# Mutating a minibinder against a Phormidesmis DUF2442 protein

Target, a DUF2442 domain-containing protein from Phormidesmis or one domain of it: MLATKPITTLIESVSYEAKGRCFEISLDNGSKLLVPVDLLVMELWEDGQLKAVPRPTDAQLSTVQVWSGGRSIDIDCIKQNFGLEQLLRAVAS

Starting binder, 76 residues: SKKRELEEAIRDLEKNNPDVPENAIEIFREAAEILAERGADAAIRILRQLSEDVADLPEDDPLKKFWRWAMNFLQQ

A model of the two together, with the target as the first chain:
Amino acid sequence: MLATKPITTLIESVSYEAKGRCFEISLDNGSKLLVPVDLLVMELWEDGQLKAVPRPTDAQLSTVQVWSGGRSIDIDCIKQNFGLEQLLRAVAS
Amino acid sequence: SKKRELEEAIRDLEKNNPDVPENAIEIFREAAEILAERGADAAIRILRQLSEDVADLPEDDPLKKFWRWAMNFLQQ
Repeated sequence: MLATKPITTLIESVSYEAKGRCFEISLDNGSKLLVPVDLLVMELWEDGQLKAVPRPTDAQLSTVQVWSGGRSIDIDCIKQNFGLEQLLRAVAS
Repeated sequence: SKKRELEEAIRDLEKNNPDVPENAIEIFREAAEILAERGADAAIRILRQLSEDVADLPEDDPLKKFWRWAMNFLQQ
């Protein structure tokens, strides 16, 4: 059973909700995720290492967009990308 | 080309390490496509999706070694 998966779910839309400092993500199966930004690890690859990104502002976070045909969300100005599995794991922890 | 080199390396990883999860392989393949379309910075961004998955693996784990190699390869 667990060795096979049903139809892959995709991200249909994303918006940043500044009040709760979270991303609201709508999936194509009708579900919604509310992902607190502080649960996401935000890092850059510099000089062969992962280095922390300074705490992003509301303005930066508000530029979030659906990416890779619905497989991820992207925040280009801070070079961050989070795949759907990554987002799901963040909220299930 | 860097795309072709990355694709060949992914094929070798998959061939020699059948226990590497398929979702990791798919992320490496996506990075190769994004490399050609949007450049190395974007491809590195895709690969960072695996950073938490590889963090707790042993240093000699094939997935962790490949991920680190790919990150450095793309940054060149």

The site lay mainly on the target's strands and included the exposed tryptophans W45 and W67, the acids D74 and D76, and the bases R71 and K79. The binder faced it with helices 2, 3 and 4. All structures, and all gains or losses in binding, were computed rather than measured. Each mutant was built on and compared with the current lead, initially the starting binder.

## R45K/D53E

In helix 3, binder R45 formed salt bridges with target D74 and D76 and lay against K79, Q80 and N81, while binder D53 paired with target R89. The predicted result of mutating both was weaker binding. No reliable pose emerged. Both charges were conserved, so side-chain shape or reach probably mattered.

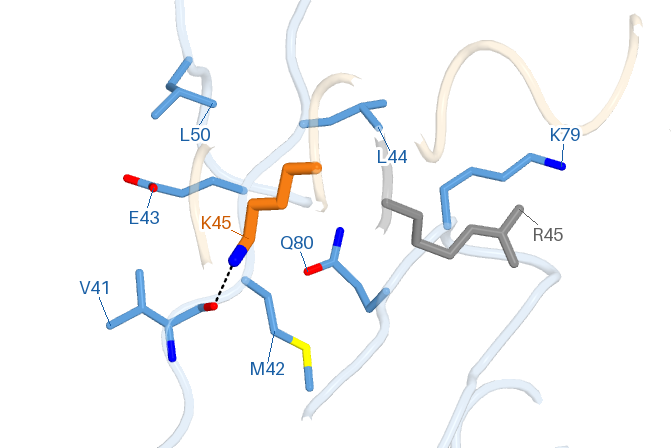
R45K near target E43, K79 and Q80, with the old side chain gray, the new one orange and target residues blue. In every panel, a dashed line is a polar contact in that particular model; the discussion ignores those that don't recur across predictions.

## Q49R/R68Y

Binder Q49, in helix 3, hydrogen-bonded to target N81 and rested on G83; R68, in helix 4, had no lasting contact. With these mutations, the binder was predicted to hold the target more firmly, and it became the current lead.

R49 kept the glutamine's contacts and also reached target S72 and Q86, while Y68 settled against target W45. Binder E33 gained a salt bridge with target R71. Longer reach and added aromatic packing could each have helped.

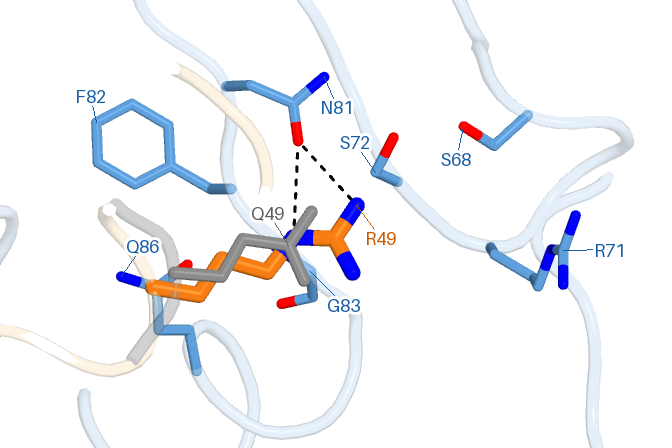
Q49R with target S72, N81, G83 and Q86.

## E33W/R45K

Binder E33, in helix 2, paired with target R71, and R45 with target D74 and D76. Predicted binding deteriorated sharply, leaving no dependable pose. Tryptophan cannot form a salt bridge, and lysine lacks arginine's broad guanidinium group, so either change may have been responsible.

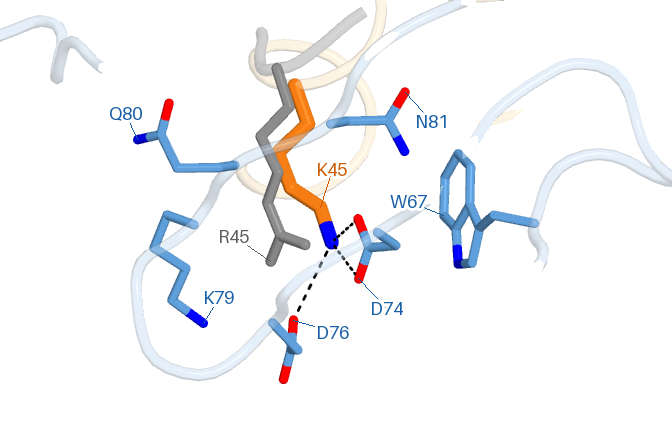
R45K with target D74, D76, K79 and N81.

## I34V/R48I

Binder I34, in helix 2, touched target W67. R48, in helix 3, lay against target E43 and L50 and hydrogen-bonded to Q80 and the E43 backbone. Stronger predicted binding followed, and both mutations were carried forward.

V34 still touched target W67. I48 gave up the hydrogen bonds but packed against target E43, L44 and L50, suggesting that this patch suited a nonpolar side chain. Binder S51 gained a hydrogen bond to target E43, while binder Q75 lost one to the target W45 backbone.

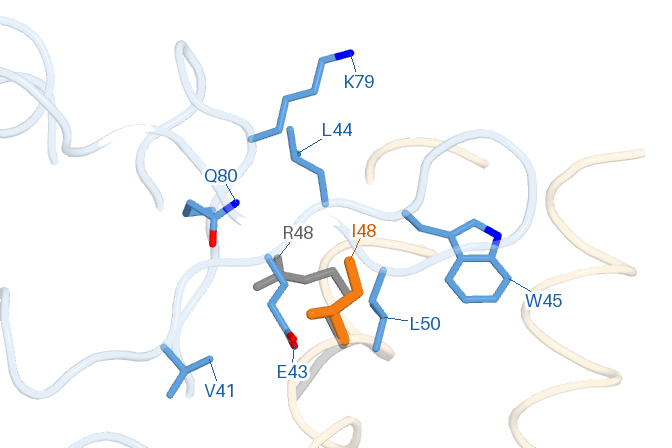
R48I with target E43, L44, L50 and Q80.

## E30Q/E33V

In helix 2, binder E30 hydrogen-bonded to target S68 and lay against R71, the salt-bridge partner of binder E33. The mutant held the target far less firmly in the prediction. Neither new residue kept a stable contact, probably because target R71 favored negative charge nearby.

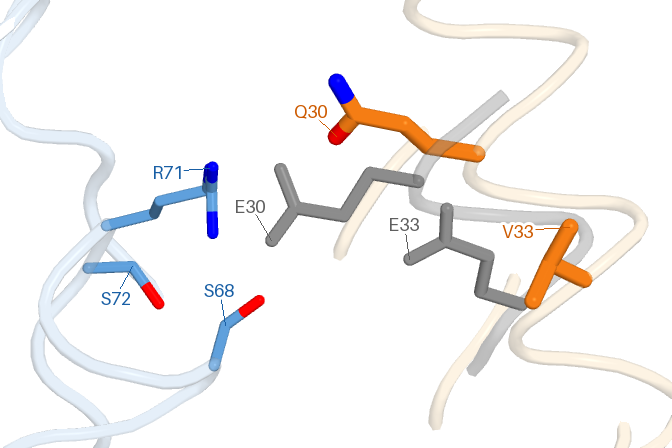
E30Q/E33V with target S68, R71 and S72.

## E33Q/R45E

These mutations replaced the binder's salt-bridge partners for target R71 (E33) and for target D74 and D76 (R45). Modelled binding fell far below that of the current lead, and no trustworthy pose was found. Glutamine removed one attraction, and glutamate would be expected to repel the target's aspartates.

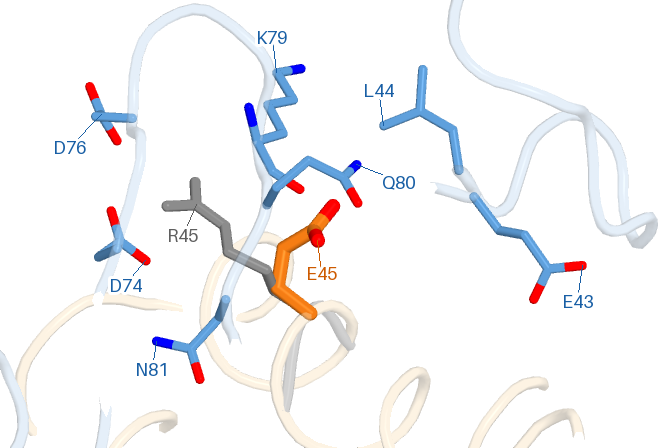
R45E, laid onto the earlier design's pose, with target D74, D76 and K79.

## R38I/R45T

Binder R38, in helix 2, rested on target W67, and R45 engaged target D74 and D76. The computed effect was a large loss of binding, with the pose uncertain. Threonine is too short and uncharged to replace those salt bridges, a likely cause, although R38I may have contributed.

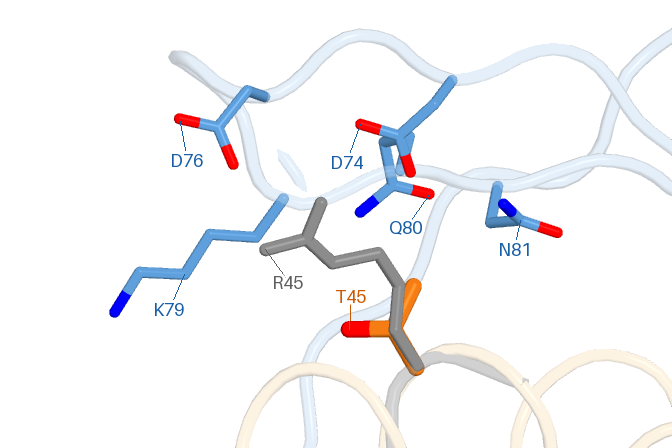
R45T, laid onto the earlier design's pose, with target D74, D76 and N81.

## I46V/I48K

In helix 3, binder I46 touched target W67 and N81, and I48 touched target E43, L44 and L50. The mutant's predicted grip was weaker.

V46 retained only target W67. K48 restored arginine's hydrogen bonds but lost target L44, and binder S51 released target E43. Despite a new salt bridge from binder E52 to target R89, the result again suggested a nonpolar preference at position 48, though the smaller valine may have shared the blame.

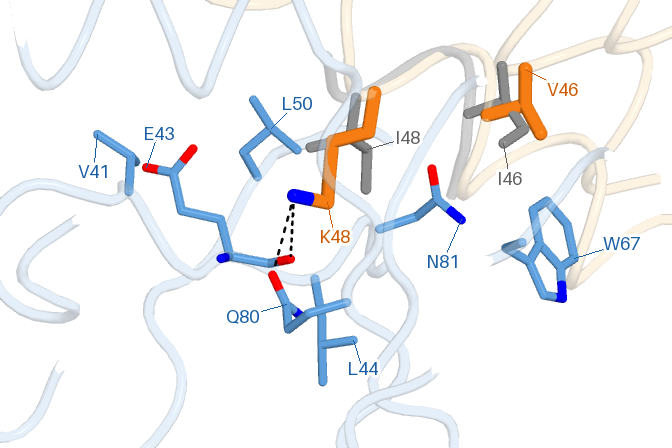
I46V/I48K with target E43, L44, L50 and W67.

## A42S/Y68K

Binder A42, in helix 3, only grazed target W67, whereas Y68 lay against target W45. Binding was predicted to decline. S42 packed against target W67, but K68 found no steady partner, so losing the aromatic contact was the likelier cause.

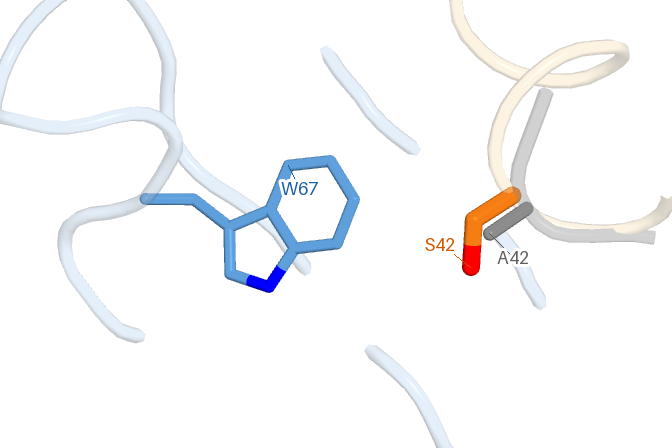
A42S with target W67.

## R38E/Y68R

Binder R38 and Y68 contacted target W67 and W45, respectively. A severe drop in predicted binding followed their mutation.

E38 still touched target W67, but R68 made no lasting contact, and binder Q75 stopped packing against target W45. This again pointed to the tyrosine, although placing an acid against a tryptophan's electron-rich ring may have added to the cost.

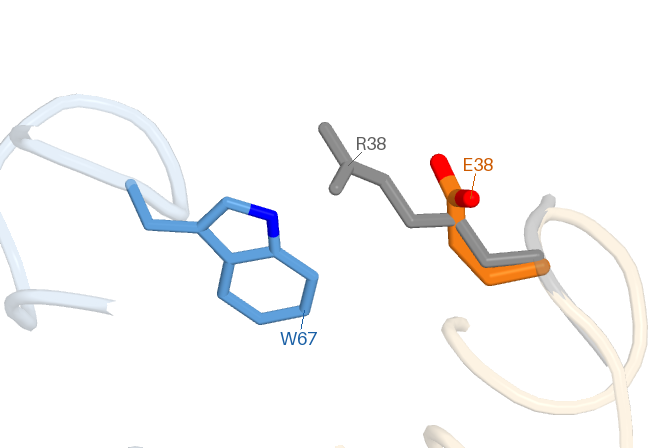
R38E with target W67.

## N23L/Q75E

Binder N23, in helix 2, hydrogen-bonded to target E85, and Q75, in helix 4, to target W45; each also packed against its partner. The mutant was predicted to bind more firmly and became the current lead.

L23 packed against target L2 and E85, and binder R49 gained a salt bridge with that glutamate. E75 kept its contacts with target W45 and bonded to the D47 backbone, despite the nearby like charge. Either mutation could have accounted for the gain.

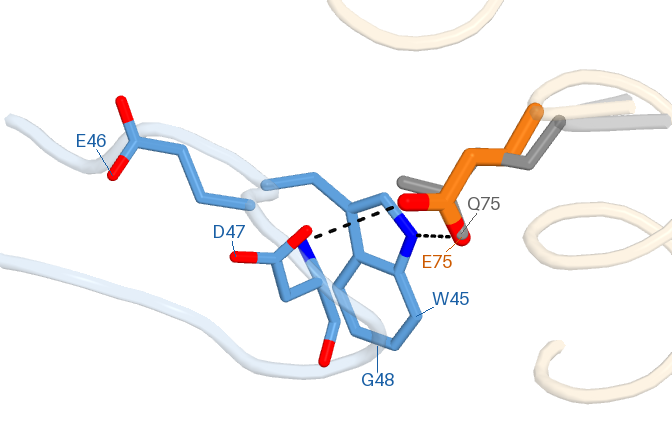
Q75E with target W45, D47 and G48.

## R38H/I44L

Binder R38 lay against target W67, and I44, in helix 3, against target W45. Predicted binding held about steady, and the current lead was retained. Both replacements kept these contacts, although binder L23 lost target L2 and binder A42 lost target W67. The tryptophans apparently tolerated some variation in their partners.

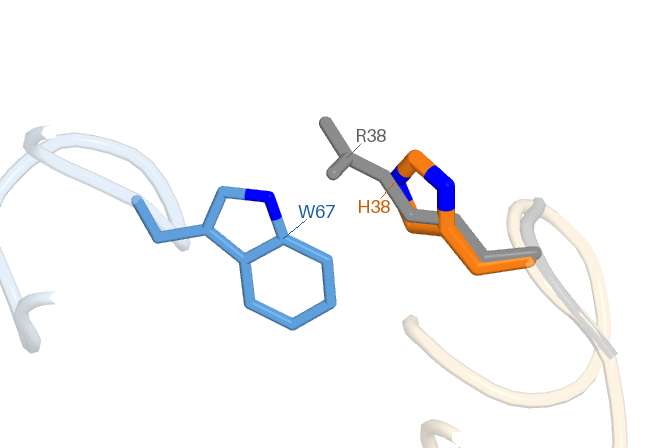
R38H with target W67.

## R49K

Binder R49 hydrogen-bonded to target N81, paired with E85 and packed against N81, G83 and Q86. The predicted consequence of this single mutation was a large impairment.

K49 touched only target Q86, and binder E22, L23 and E26 lost their packing on target P6 or E85. Positive charge alone was not enough; arginine's reach and ability to bond in several directions probably mattered.

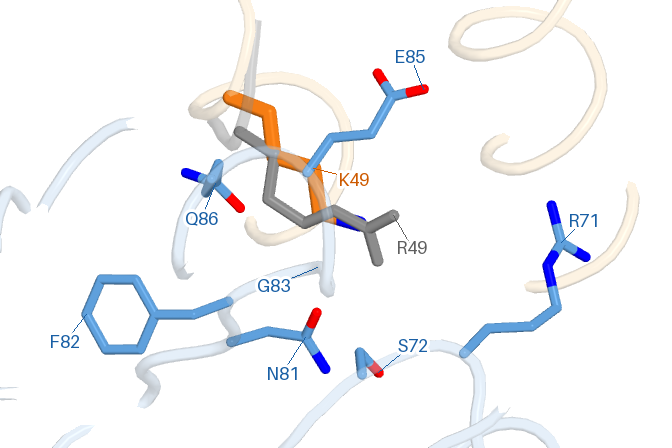
R49K with target N81, G83, E85 and Q86.

## D41E

Binder D41, in helix 3, had initially formed a salt bridge with target K79 but by now scarcely reached it. With D41E, the binder held the target more firmly in the model, and the mutation was kept. E41 packed against target K79, while binder A42 lost target W67. The extra methylene probably brought the acid closer to the lysine.

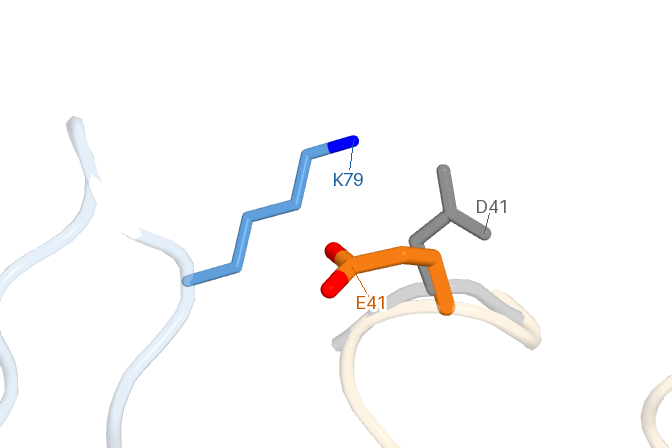
D41E with target K79.

## E75R

Binder E75 hydrogen-bonded to target W45 and the G48 backbone. Computed binding stayed about level, so glutamate remained. R75 exchanged those bonds for packing against target W45, and binder A42 regained target W67. The charge at position 75 appeared to matter little.

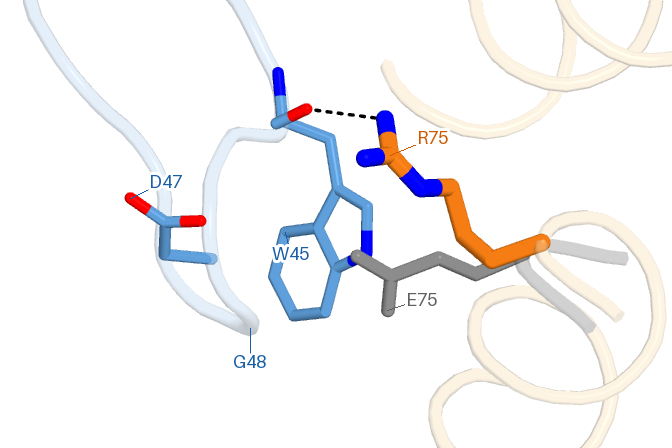
E75R with target W45, D47 and G48.

## E30Q/E41K

Binder E30 contacted target S68 and R71, and E41 contacted target K79. These mutations lowered predicted binding.

Q30 stayed against target R71 but lost the hydrogen bond to S68, and K41 had no stable contact. A new salt bridge from binder E26 to target R71 did not make up the difference. Removing acids beside basic target residues was the likely cause.

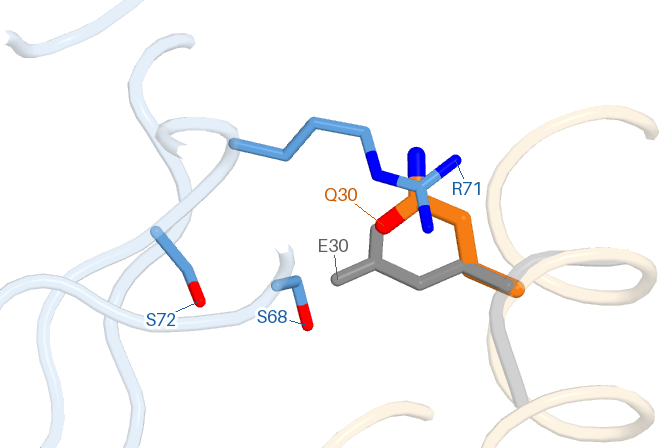
E30Q with target S68, R71 and S72.

## The final design

The best design was the lead reached with D41E, carrying N23L/I34V/D41E/R48I/Q49R/R68Y/Q75E. It was predicted to bind far better than the starting binder, through a confidently modelled interface.

Final sequence: SKKRELEEAIRDLEKNNPDVPELAIEIFREAAEVLAERGAEAAIRILIRLSEDVADLPEDDPLKKFWYWAMNFLEQ

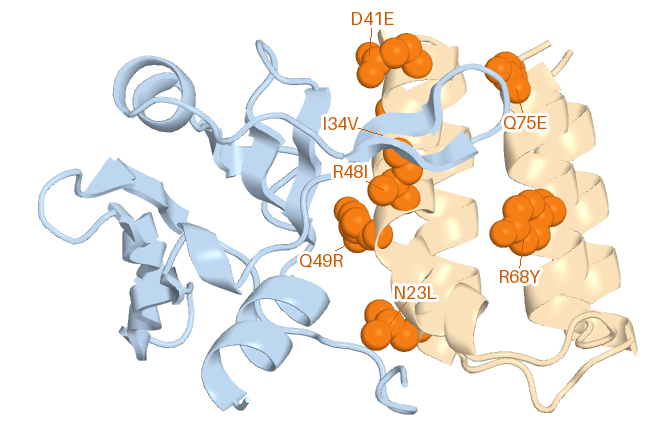
The final complex, with the target pale blue, the binder pale orange and side chains that differ from the start as orange spheres.

## What this target wants from a binder

The predictions favored two arginines on binder helix 3: R49 beside target N81 and E85, and R45 beside target D74 and D76. Lysine was a poor substitute at 49. Every mutant lacking R45 lost its reliable pose, though each carried a second mutation. Acids were favored at binder positions 30 and 33, facing target R71, and glutamate beat aspartate at 41, facing target K79.

Nonpolar packing complemented these charges, with binder I48 on target L44 and L50, Y68 on target W45, and V34 and I46 on target W67. Support for these choices, as for binder L23, came from paired mutations. Binder position 75 accepted either charge, and H38 with L44 was tolerated. The predictions argued against replacing R45 or R49, removing the acids near target R71 and K79, or putting basic residues at binder positions 48 and 68.